# Reading the interface of a minibinder for ubiquitin-conjugating enzyme E2 U

The surface covered by this binder ran across ubiquitin-conjugating enzyme E2 U, from a set of strands bearing acidic side chains, over neighboring loops, to a largely hydrophobic helical patch. Against it lay a minibinder of 65 residues, folded into two helices. Every structure here was predicted, and every outcome was computed from those models rather than measured.

Here is the target: MYSRAYILLKREFQELKNNNYEGITAFPISEDMMQWDVDIEGLQNTIWHGAVFQLRINFTAEYNFVPPVVKFRTIPFHPNVDPHSGKPCIDFLDSPHKWNRSYTLSSILLTLQVMLSNPVLENPVNLEAAHILMKDETLYRLIILRLFHRPLPCKK

And here is the starting binder: MSREELRRRREENRYALEAYARGYRRLRRIYLAYLRRLREAGGGDVEAILALFKRELLEFIATPP

The predicted pose of the binder on its target:
Amino acid sequence: MYSRAYILLKREFQELKNNNYEGITAFPISEDMMQWDVDIEGLQNTIWHGAVFQLRINFTAEYNFVPPVVKFRTIPFHPNVDPHSGKPCIDFLDSPHKWNRSYTLSSILLTLQVMLSNPVLENPVNLEAAHILMKDETLYRLIILRLFHRPLPCKK
Amino acid sequence: MSREELRRRREENRYALEAYARGYRRLRRIYLAYLRRLREAGGGDVEAILALFKRELLEFIATPP
């Protein structure tokens, strides 16, 4: 007999496949559906478009009564993403009493995608990113673009 | 996209991801040096220390990955 979390995650995987959300790719990497690899690209018409971030998401059997643990493996230089752990600072992920059973995997991923271009400067977890953004938004944008500058495919 | 296709795409992008990580580490070193200079100055030379911080950021931007 499959757990509630397993059944829900199977349905949510099918929902992701059916909707094919732009810039979002997510796959379970464990047989129990508890570990996921995710790629998120920033929204169109933002400085983050073209930047693809790898994430790991870990669920437990208590999903969806508790949130999953989300970590960026490709850590954004962003005020709301911890520069050491890669954890995004999002209240419904960090505070179990703010988690709601109406949240789904797709709503989490879409929220993360939107967060990239909508930084919250109150109580940031990355002080360097926040300070640069507050003092000089143009400089911050140039730094982000420089970080994602693709190397030449052929170095001739 | 299949799981195998995702894994292959990630491998193809490995060089770009390594360059990103190097750039991120350099930004962190620039910021830590800025904070150290502020502490050592004890409130003096704040304008000069900020100007140096900004110059180092501009040099980072100008340096190819």

Each round made a swap or a pair of swaps in the best design so far, which we will call the parent.

## Round 1: S2L+Y20F

With S2L+Y20F, predicted affinity decreased sharply. In the parent, S2 only grazed target F27, while Y20, on the first helix, nestled among target T74, I75, L147 and F148 and hydrogen-bonded to the backbone of I75 and F77. The variant could not be placed reliably. Phenylalanine lacks the hydroxyl behind those bonds, making Y20F the likelier cause, though neither swap was tested alone.

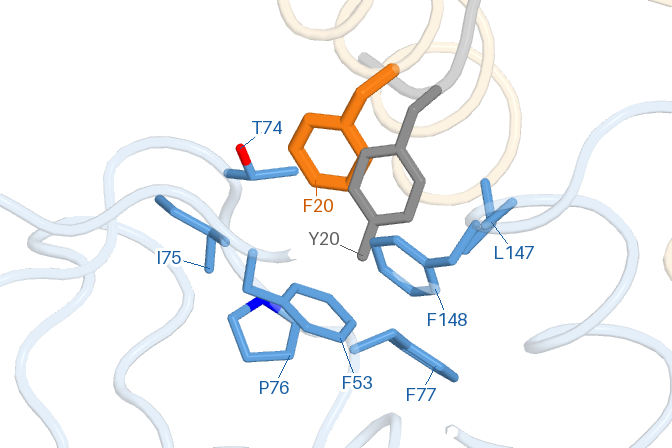
Y20F, with the old side chain in gray, the new one in orange, and target residues including I75, F77 and F148 in blue. In every panel, a dashed line is a polar contact in that particular model; a bond that most other predictions lack is treated as absent in the text.

## Round 2: F60D

F60D made the design far less likely to bind, by the model. F60, on the second helix, had rested against target R146 and L147, its backbone hydrogen-bonded to R146. You might expect aspartate to suit a neighboring arginine, but no trustworthy arrangement emerged, suggesting that the ring's broad nonpolar face mattered more than an opposite charge.

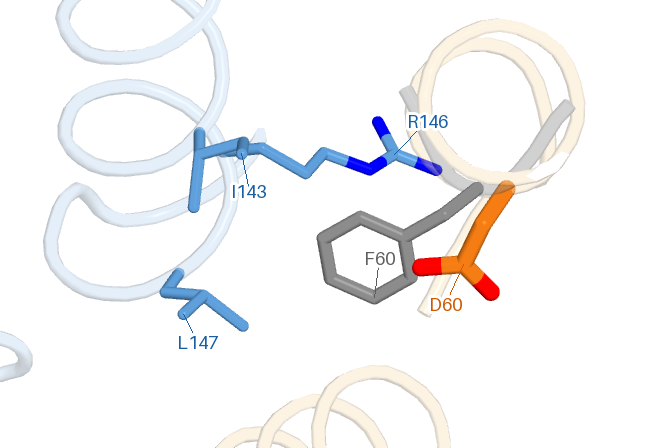
F60D beside target I143, R146 and L147.

## Round 3: R7Y

The modelled interface improved with R7Y, and this variant became the parent. Arginine at this first-helix position had found no lasting partner, whereas tyrosine lay against target D37 and hydrogen-bonded to it. A rigid ring may have presented a donor to that carboxylate better than a flexible arginine could.

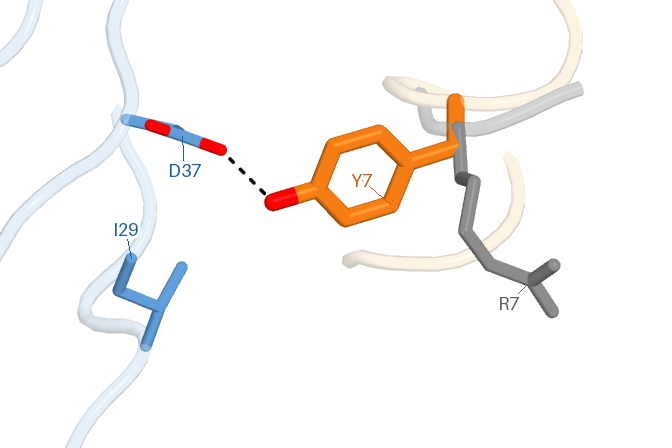
R7Y with target I29 and D37.

## Round 4: L58E

L58E left predicted affinity about the same, so the parent stayed. Leucine on the second helix had leaned on target L139, which glutamate hardly reached. Elsewhere, binder Y24 gained a hydrogen bond to the backbone of target P76. Either the leucine contact contributed little or the changes offset each other.

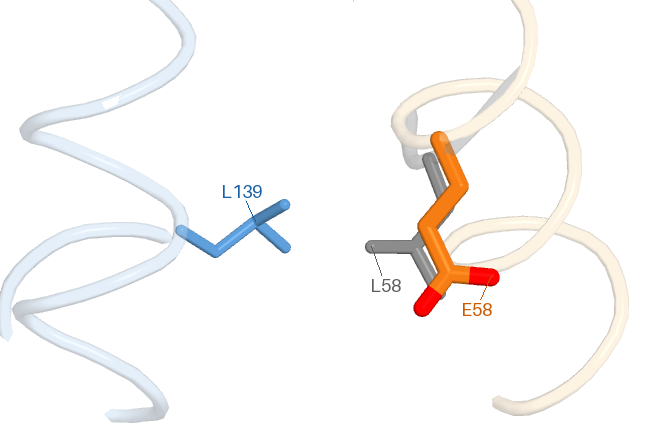
L58E next to target L139.

## Round 5: R10N

R10N was predicted to weaken binding greatly. From the first helix, R10 had formed salt bridges with target D37 and D39, hydrogen-bonded to the backbone of V38 and touched Q54. Asparagine kept none of this, presumably because it is neutral and too short to span the acidic patch.

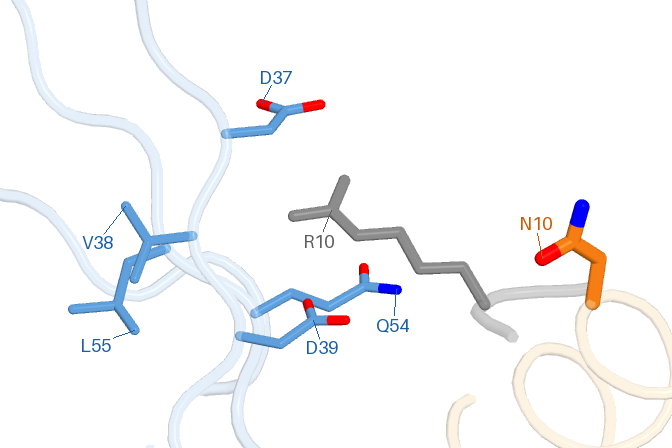
R10N facing target D37, V38, D39 and Q54.

## Round 6: Y15V+Y24W

Y15V+Y24W was expected to be a weaker binder. Both positions lay on the first helix, and neither tyrosine nor valine at 15 held a steady contact. Tryptophan at 24 still sat against target I75, P76, F77 and P83 but lacked tyrosine's hydrogen bond to N126, and binder F60 slipped off target L147. The missing hydroxyl is a plausible cause, although the paired swaps leave that open.

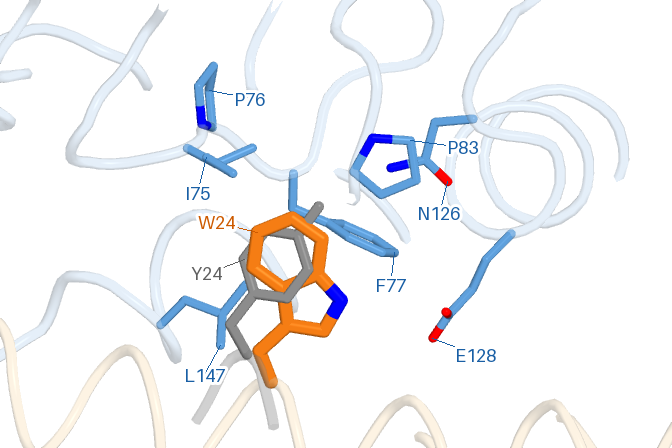
Y24W among target I75, P76, F77, P83 and N126.

## Round 7: Y15W+F60V

Under Y15W+F60V, the modelled interface deteriorated badly. W15 reached target H149 and R150, but V60 merely brushed R146, giving up phenylalanine's packing and backbone hydrogen bond. New hydrogen bonds from binder Y31 to target H131, and from the backbone of binder I61 to target R146, did not compensate. Taken with F60D, this suggested that position 60 needed a large hydrophobic side chain.

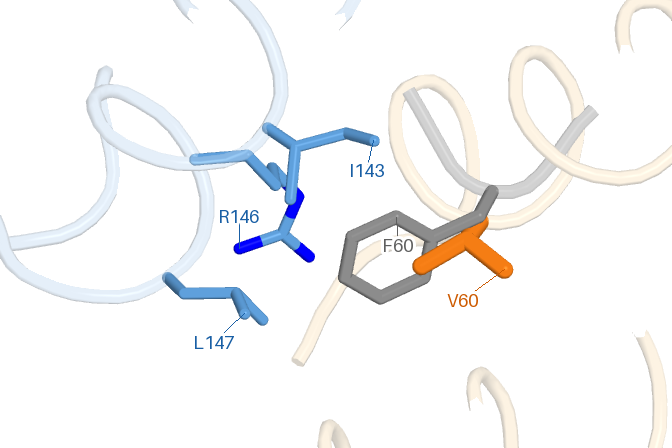
F60V beside target I143, R146 and L147.

## Round 8: Y31N

Predicted affinity decreased with Y31N. Both side chains touched target E128 from the first helix, so the direct contacts explain little. Binder L27 did lose its hold on target L147, hinting that the larger ring helped to seat this stretch of helix.

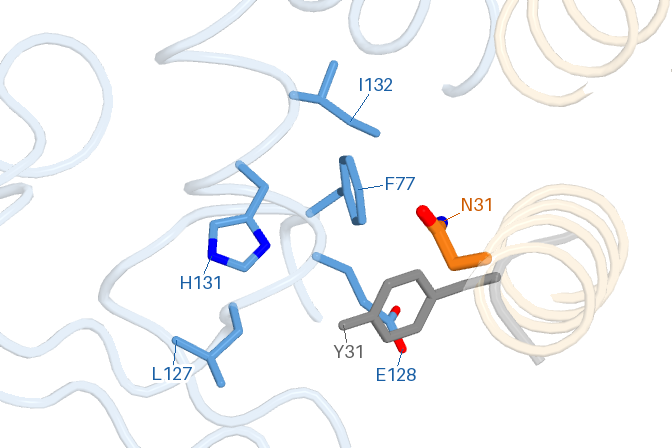
Y31N near target L127, E128, H131 and I132.

## Round 9: M1R+R26A

M1R+R26A was about as likely to bind as the parent, by the model, and was not kept. At the binder's tip, arginine preserved methionine's contact with target T25 and added hydrogen bonds to T25 and the backbone of I24. On the first helix, alanine removed a positive charge near target R146. Both look chemically helpful, so the contacts do not explain the flat result.

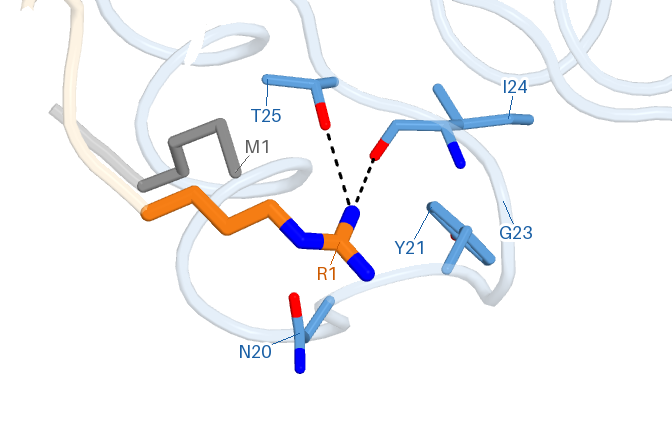
M1R near target Y21, G23, I24 and T25.

## Round 10: R10L

R10L was expected to be a much weaker binder. Leucine, with no charge or side-chain donor, kept none of arginine's links to target D37, V38, D39 and Q54. The losses also spread: binder R3 left target I29, binder Y7 lost its hydrogen bond to target D37, and distant binder K54 lost its salt bridge to target D136. R10 seemed to help position the whole binder.

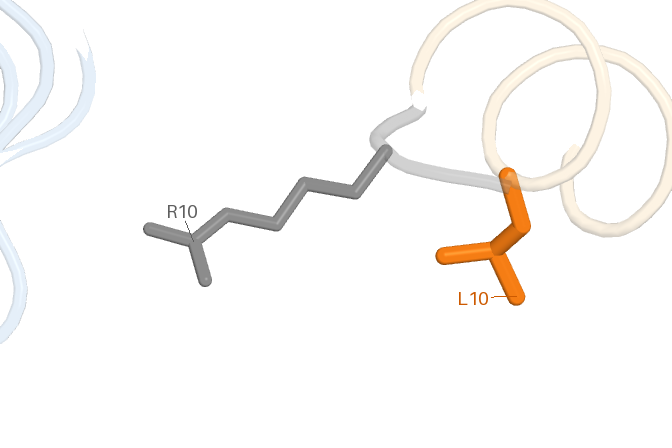
R10L, with the old binder laid onto the new pose and no target residue near enough to draw.

## Round 11: R3L+L50W

R3L+L50W was predicted to strengthen binding, and both swaps joined R7Y in the parent. Early in the first helix, leucine met target F27 and I29 just as arginine had, perhaps a better match for those nonpolar partners. On the second helix, W50 reached target H131 and K135, where L50 had made no stable contact.

Binder Y24 also gained a hydrogen bond to the backbone of target P76, and binder K54 met target L139, while binder F60 left target L147. We cannot divide the credit between the swaps.

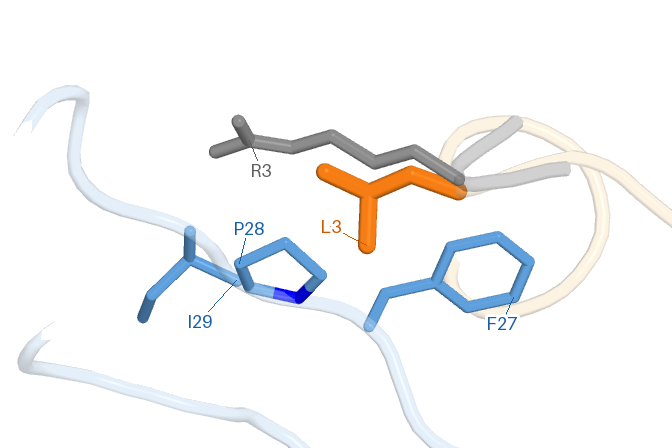
R3L against target F27, P28 and I29.

## Round 12: R10E+F60D

With R10E+F60D, predicted affinity decreased steeply. Glutamate put a negative charge beside target D37 and paired with target R73, abandoning arginine's network, while D60 scarcely reached target R146. Contacts along the first helix shifted too, with binder L3 leaving target F27 and I29. Each position had already proved sensitive alone, so both probably contributed.

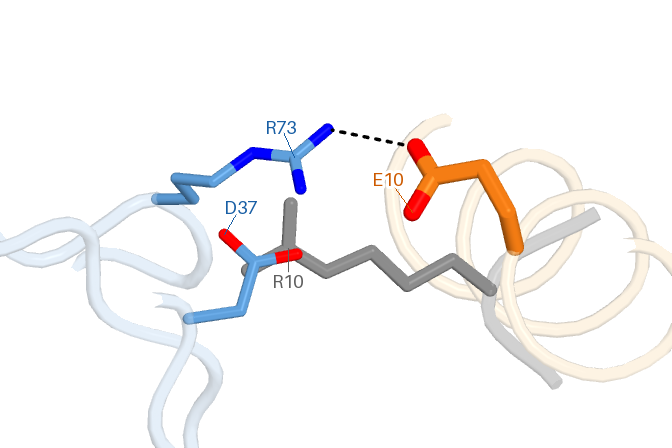
R10E with target D37 and R73, the old binder laid onto the new pose.

## Round 13: L6Y

The modelled interface held roughly level with L6Y, and the parent was retained. On the first helix, leucine had touched target T25 and D39. Tyrosine added F27 and D37, plus hydrogen bonds to D39 and the backbone of V38. Binder R10, however, lost its own bond to that backbone while gaining one to target Q54. The neighbors appeared to trade contacts for no net benefit.

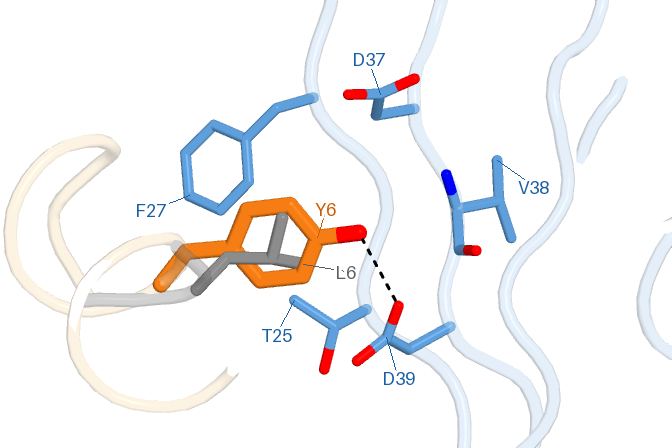
L6Y among target T25, F27, D37, V38 and D39.

## Round 14: L6Q+R10L

L6Q+R10L was far less likely to bind, by the model. Glutamine gave up L6's contacts with target T25 and D39, leucine again failed to replace R10 at the acidic patch, and binder Y7 came away from target D37. R10L alone had been very costly in an earlier parent, so it may account for this result without much help from L6Q.

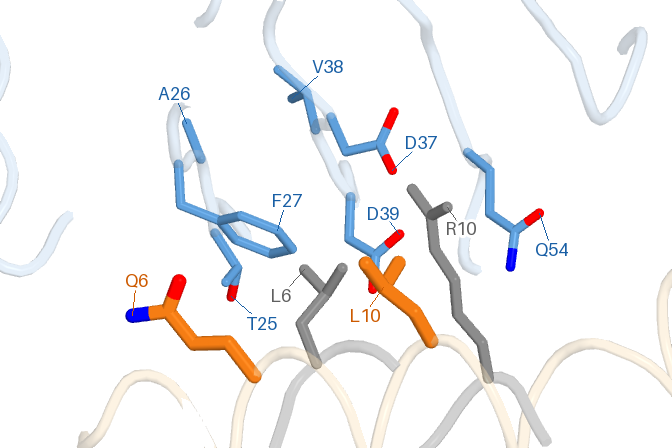
L6Q+R10L opposite target T25, F27, D37, D39 and Q54.

## Round 15: R28D

R28D was predicted to leave binding essentially unchanged and was not carried forward. From the first helix, arginine had only skimmed target P83, H84 and E128. Aspartate sat near the like charge of E128 without evident cost, perhaps because water screened the repulsion at this edge of the interface.

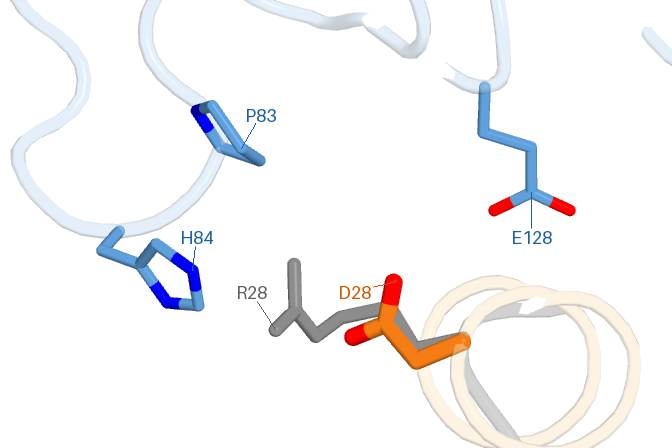
R28D near target P83, H84 and E128.

## Round 16: L3W

The modelled interface deteriorated with L3W. Tryptophan lost leucine's contacts with target F27 and I29, while binder L6 and Y7 parted from target D39 and D37, respectively. Since both arginine and leucine had fitted here, the bulky, rigid indole may have nudged this end of the helix away.

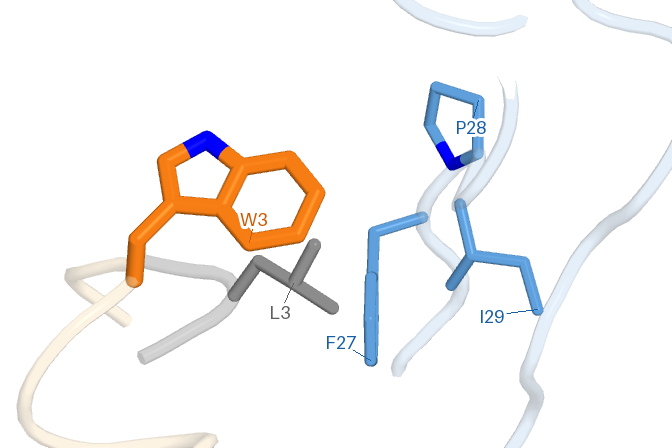
L3W with target F27, P28 and I29.

## Round 17: R10K

R10K was predicted to weaken binding. Lysine kept the salt bridge to target D37 but lost D39, Q54 and the V38 backbone, and sat near the positive charge of target R73. Binder L3, L6 and Y7 each lost an interaction as well. The setback was milder than with asparagine or leucine, suggesting that charge did part of the job and arginine's broad guanidinium group did the rest.

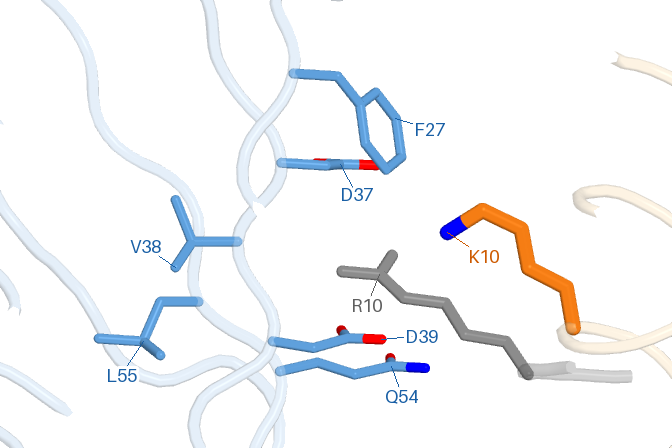
R10K facing target D37, V38, D39 and Q54.

## Round 18: I61K

I61K was expected to be a far weaker binder. Isoleucine, late in the second helix, had fitted against target L142 and I143, whereas lysine found no settled partner. Binder P65 also left target R146 and H149, and binder Y24 lost its bond to the backbone of target P76. A charge was probably unwelcome on this hydrophobic patch.

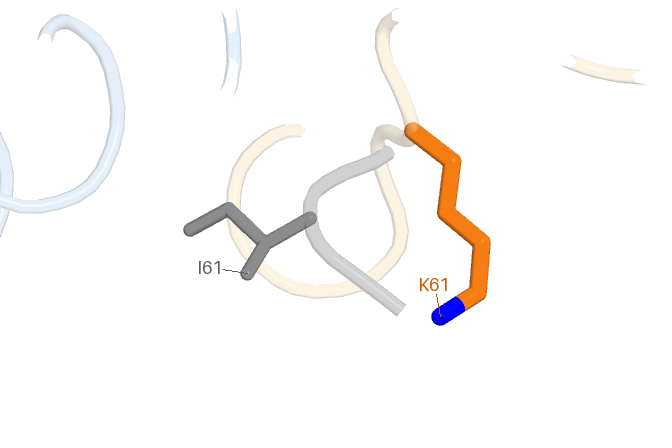
I61K, with the old binder overlaid on the new pose and no target residue close enough to show.

## Round 19: Y7E+Y24M

Predicted affinity decreased with Y7E+Y24M. Glutamate lost tyrosine's hold on target D37, as you might expect between acids. Methionine kept only target F77, giving up the ring's contacts with I75, P76 and P83 and the hydrogen bonds to N126 and the P76 backbone. Either swap, or both, could have been responsible.

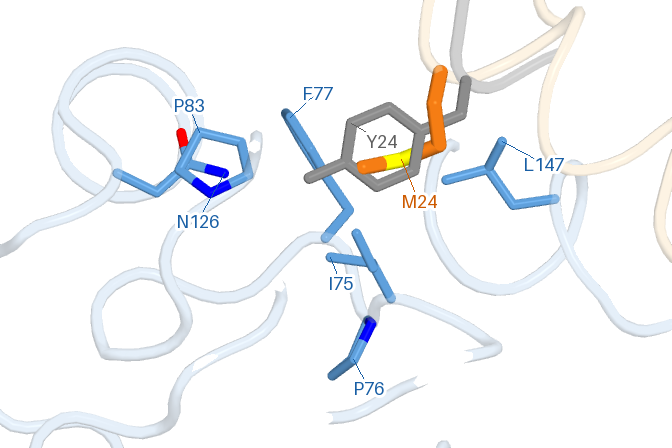
Y24M among target I75, P76, F77, P83 and N126.

## R3L+R7Y+L50W and what the target wants

The best design came from round 11 and carried R3L+R7Y+L50W. Its interface was modelled with confidence, and it was expected to be a much stronger binder than the start.

Here is its sequence: MSLEELYRRREENRYALEAYARGYRRLRRIYLAYLRRLREAGGGDVEAIWALFKRELLEFIATPP

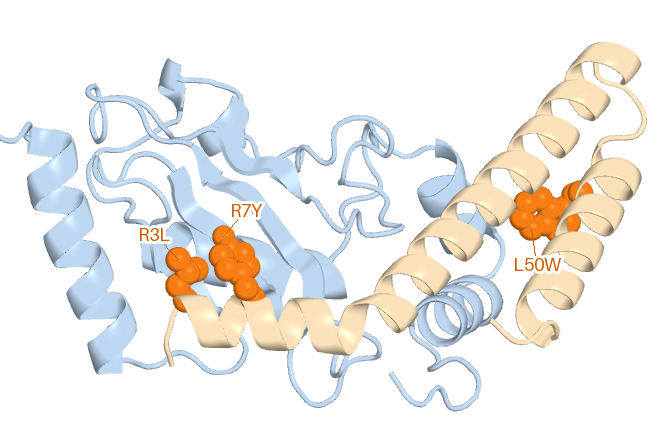
The whole complex, with the target in pale blue, the binder in pale orange, and the R3L, R7Y and L50W side chains as orange spheres.

So what did the predictions favor? Over the strands, they favored arginine at binder position 10, bridging target D37 and D39, supported by tyrosine at 7. Over the loops, they favored tyrosines at binder positions 20 and 24, offering both a ring and a hydroxyl, although that evidence came from paired swaps. Over the helices, they favored binder F60 against target R146, hydrophobic binder I61 against target L142 and I143, and tyrosine over asparagine at binder position 31. Leucine at 3 and tryptophan at 50 were favored as a pair.

The swaps L58E, M1R+R26A, L6Y and R28D were tolerated, and extra hydrogen bonds did not always raise predicted affinity. The models argued against replacing binder R10, even with lysine, against tryptophan at 3, against a small or acidic side chain at 60, and against a positive charge at 61.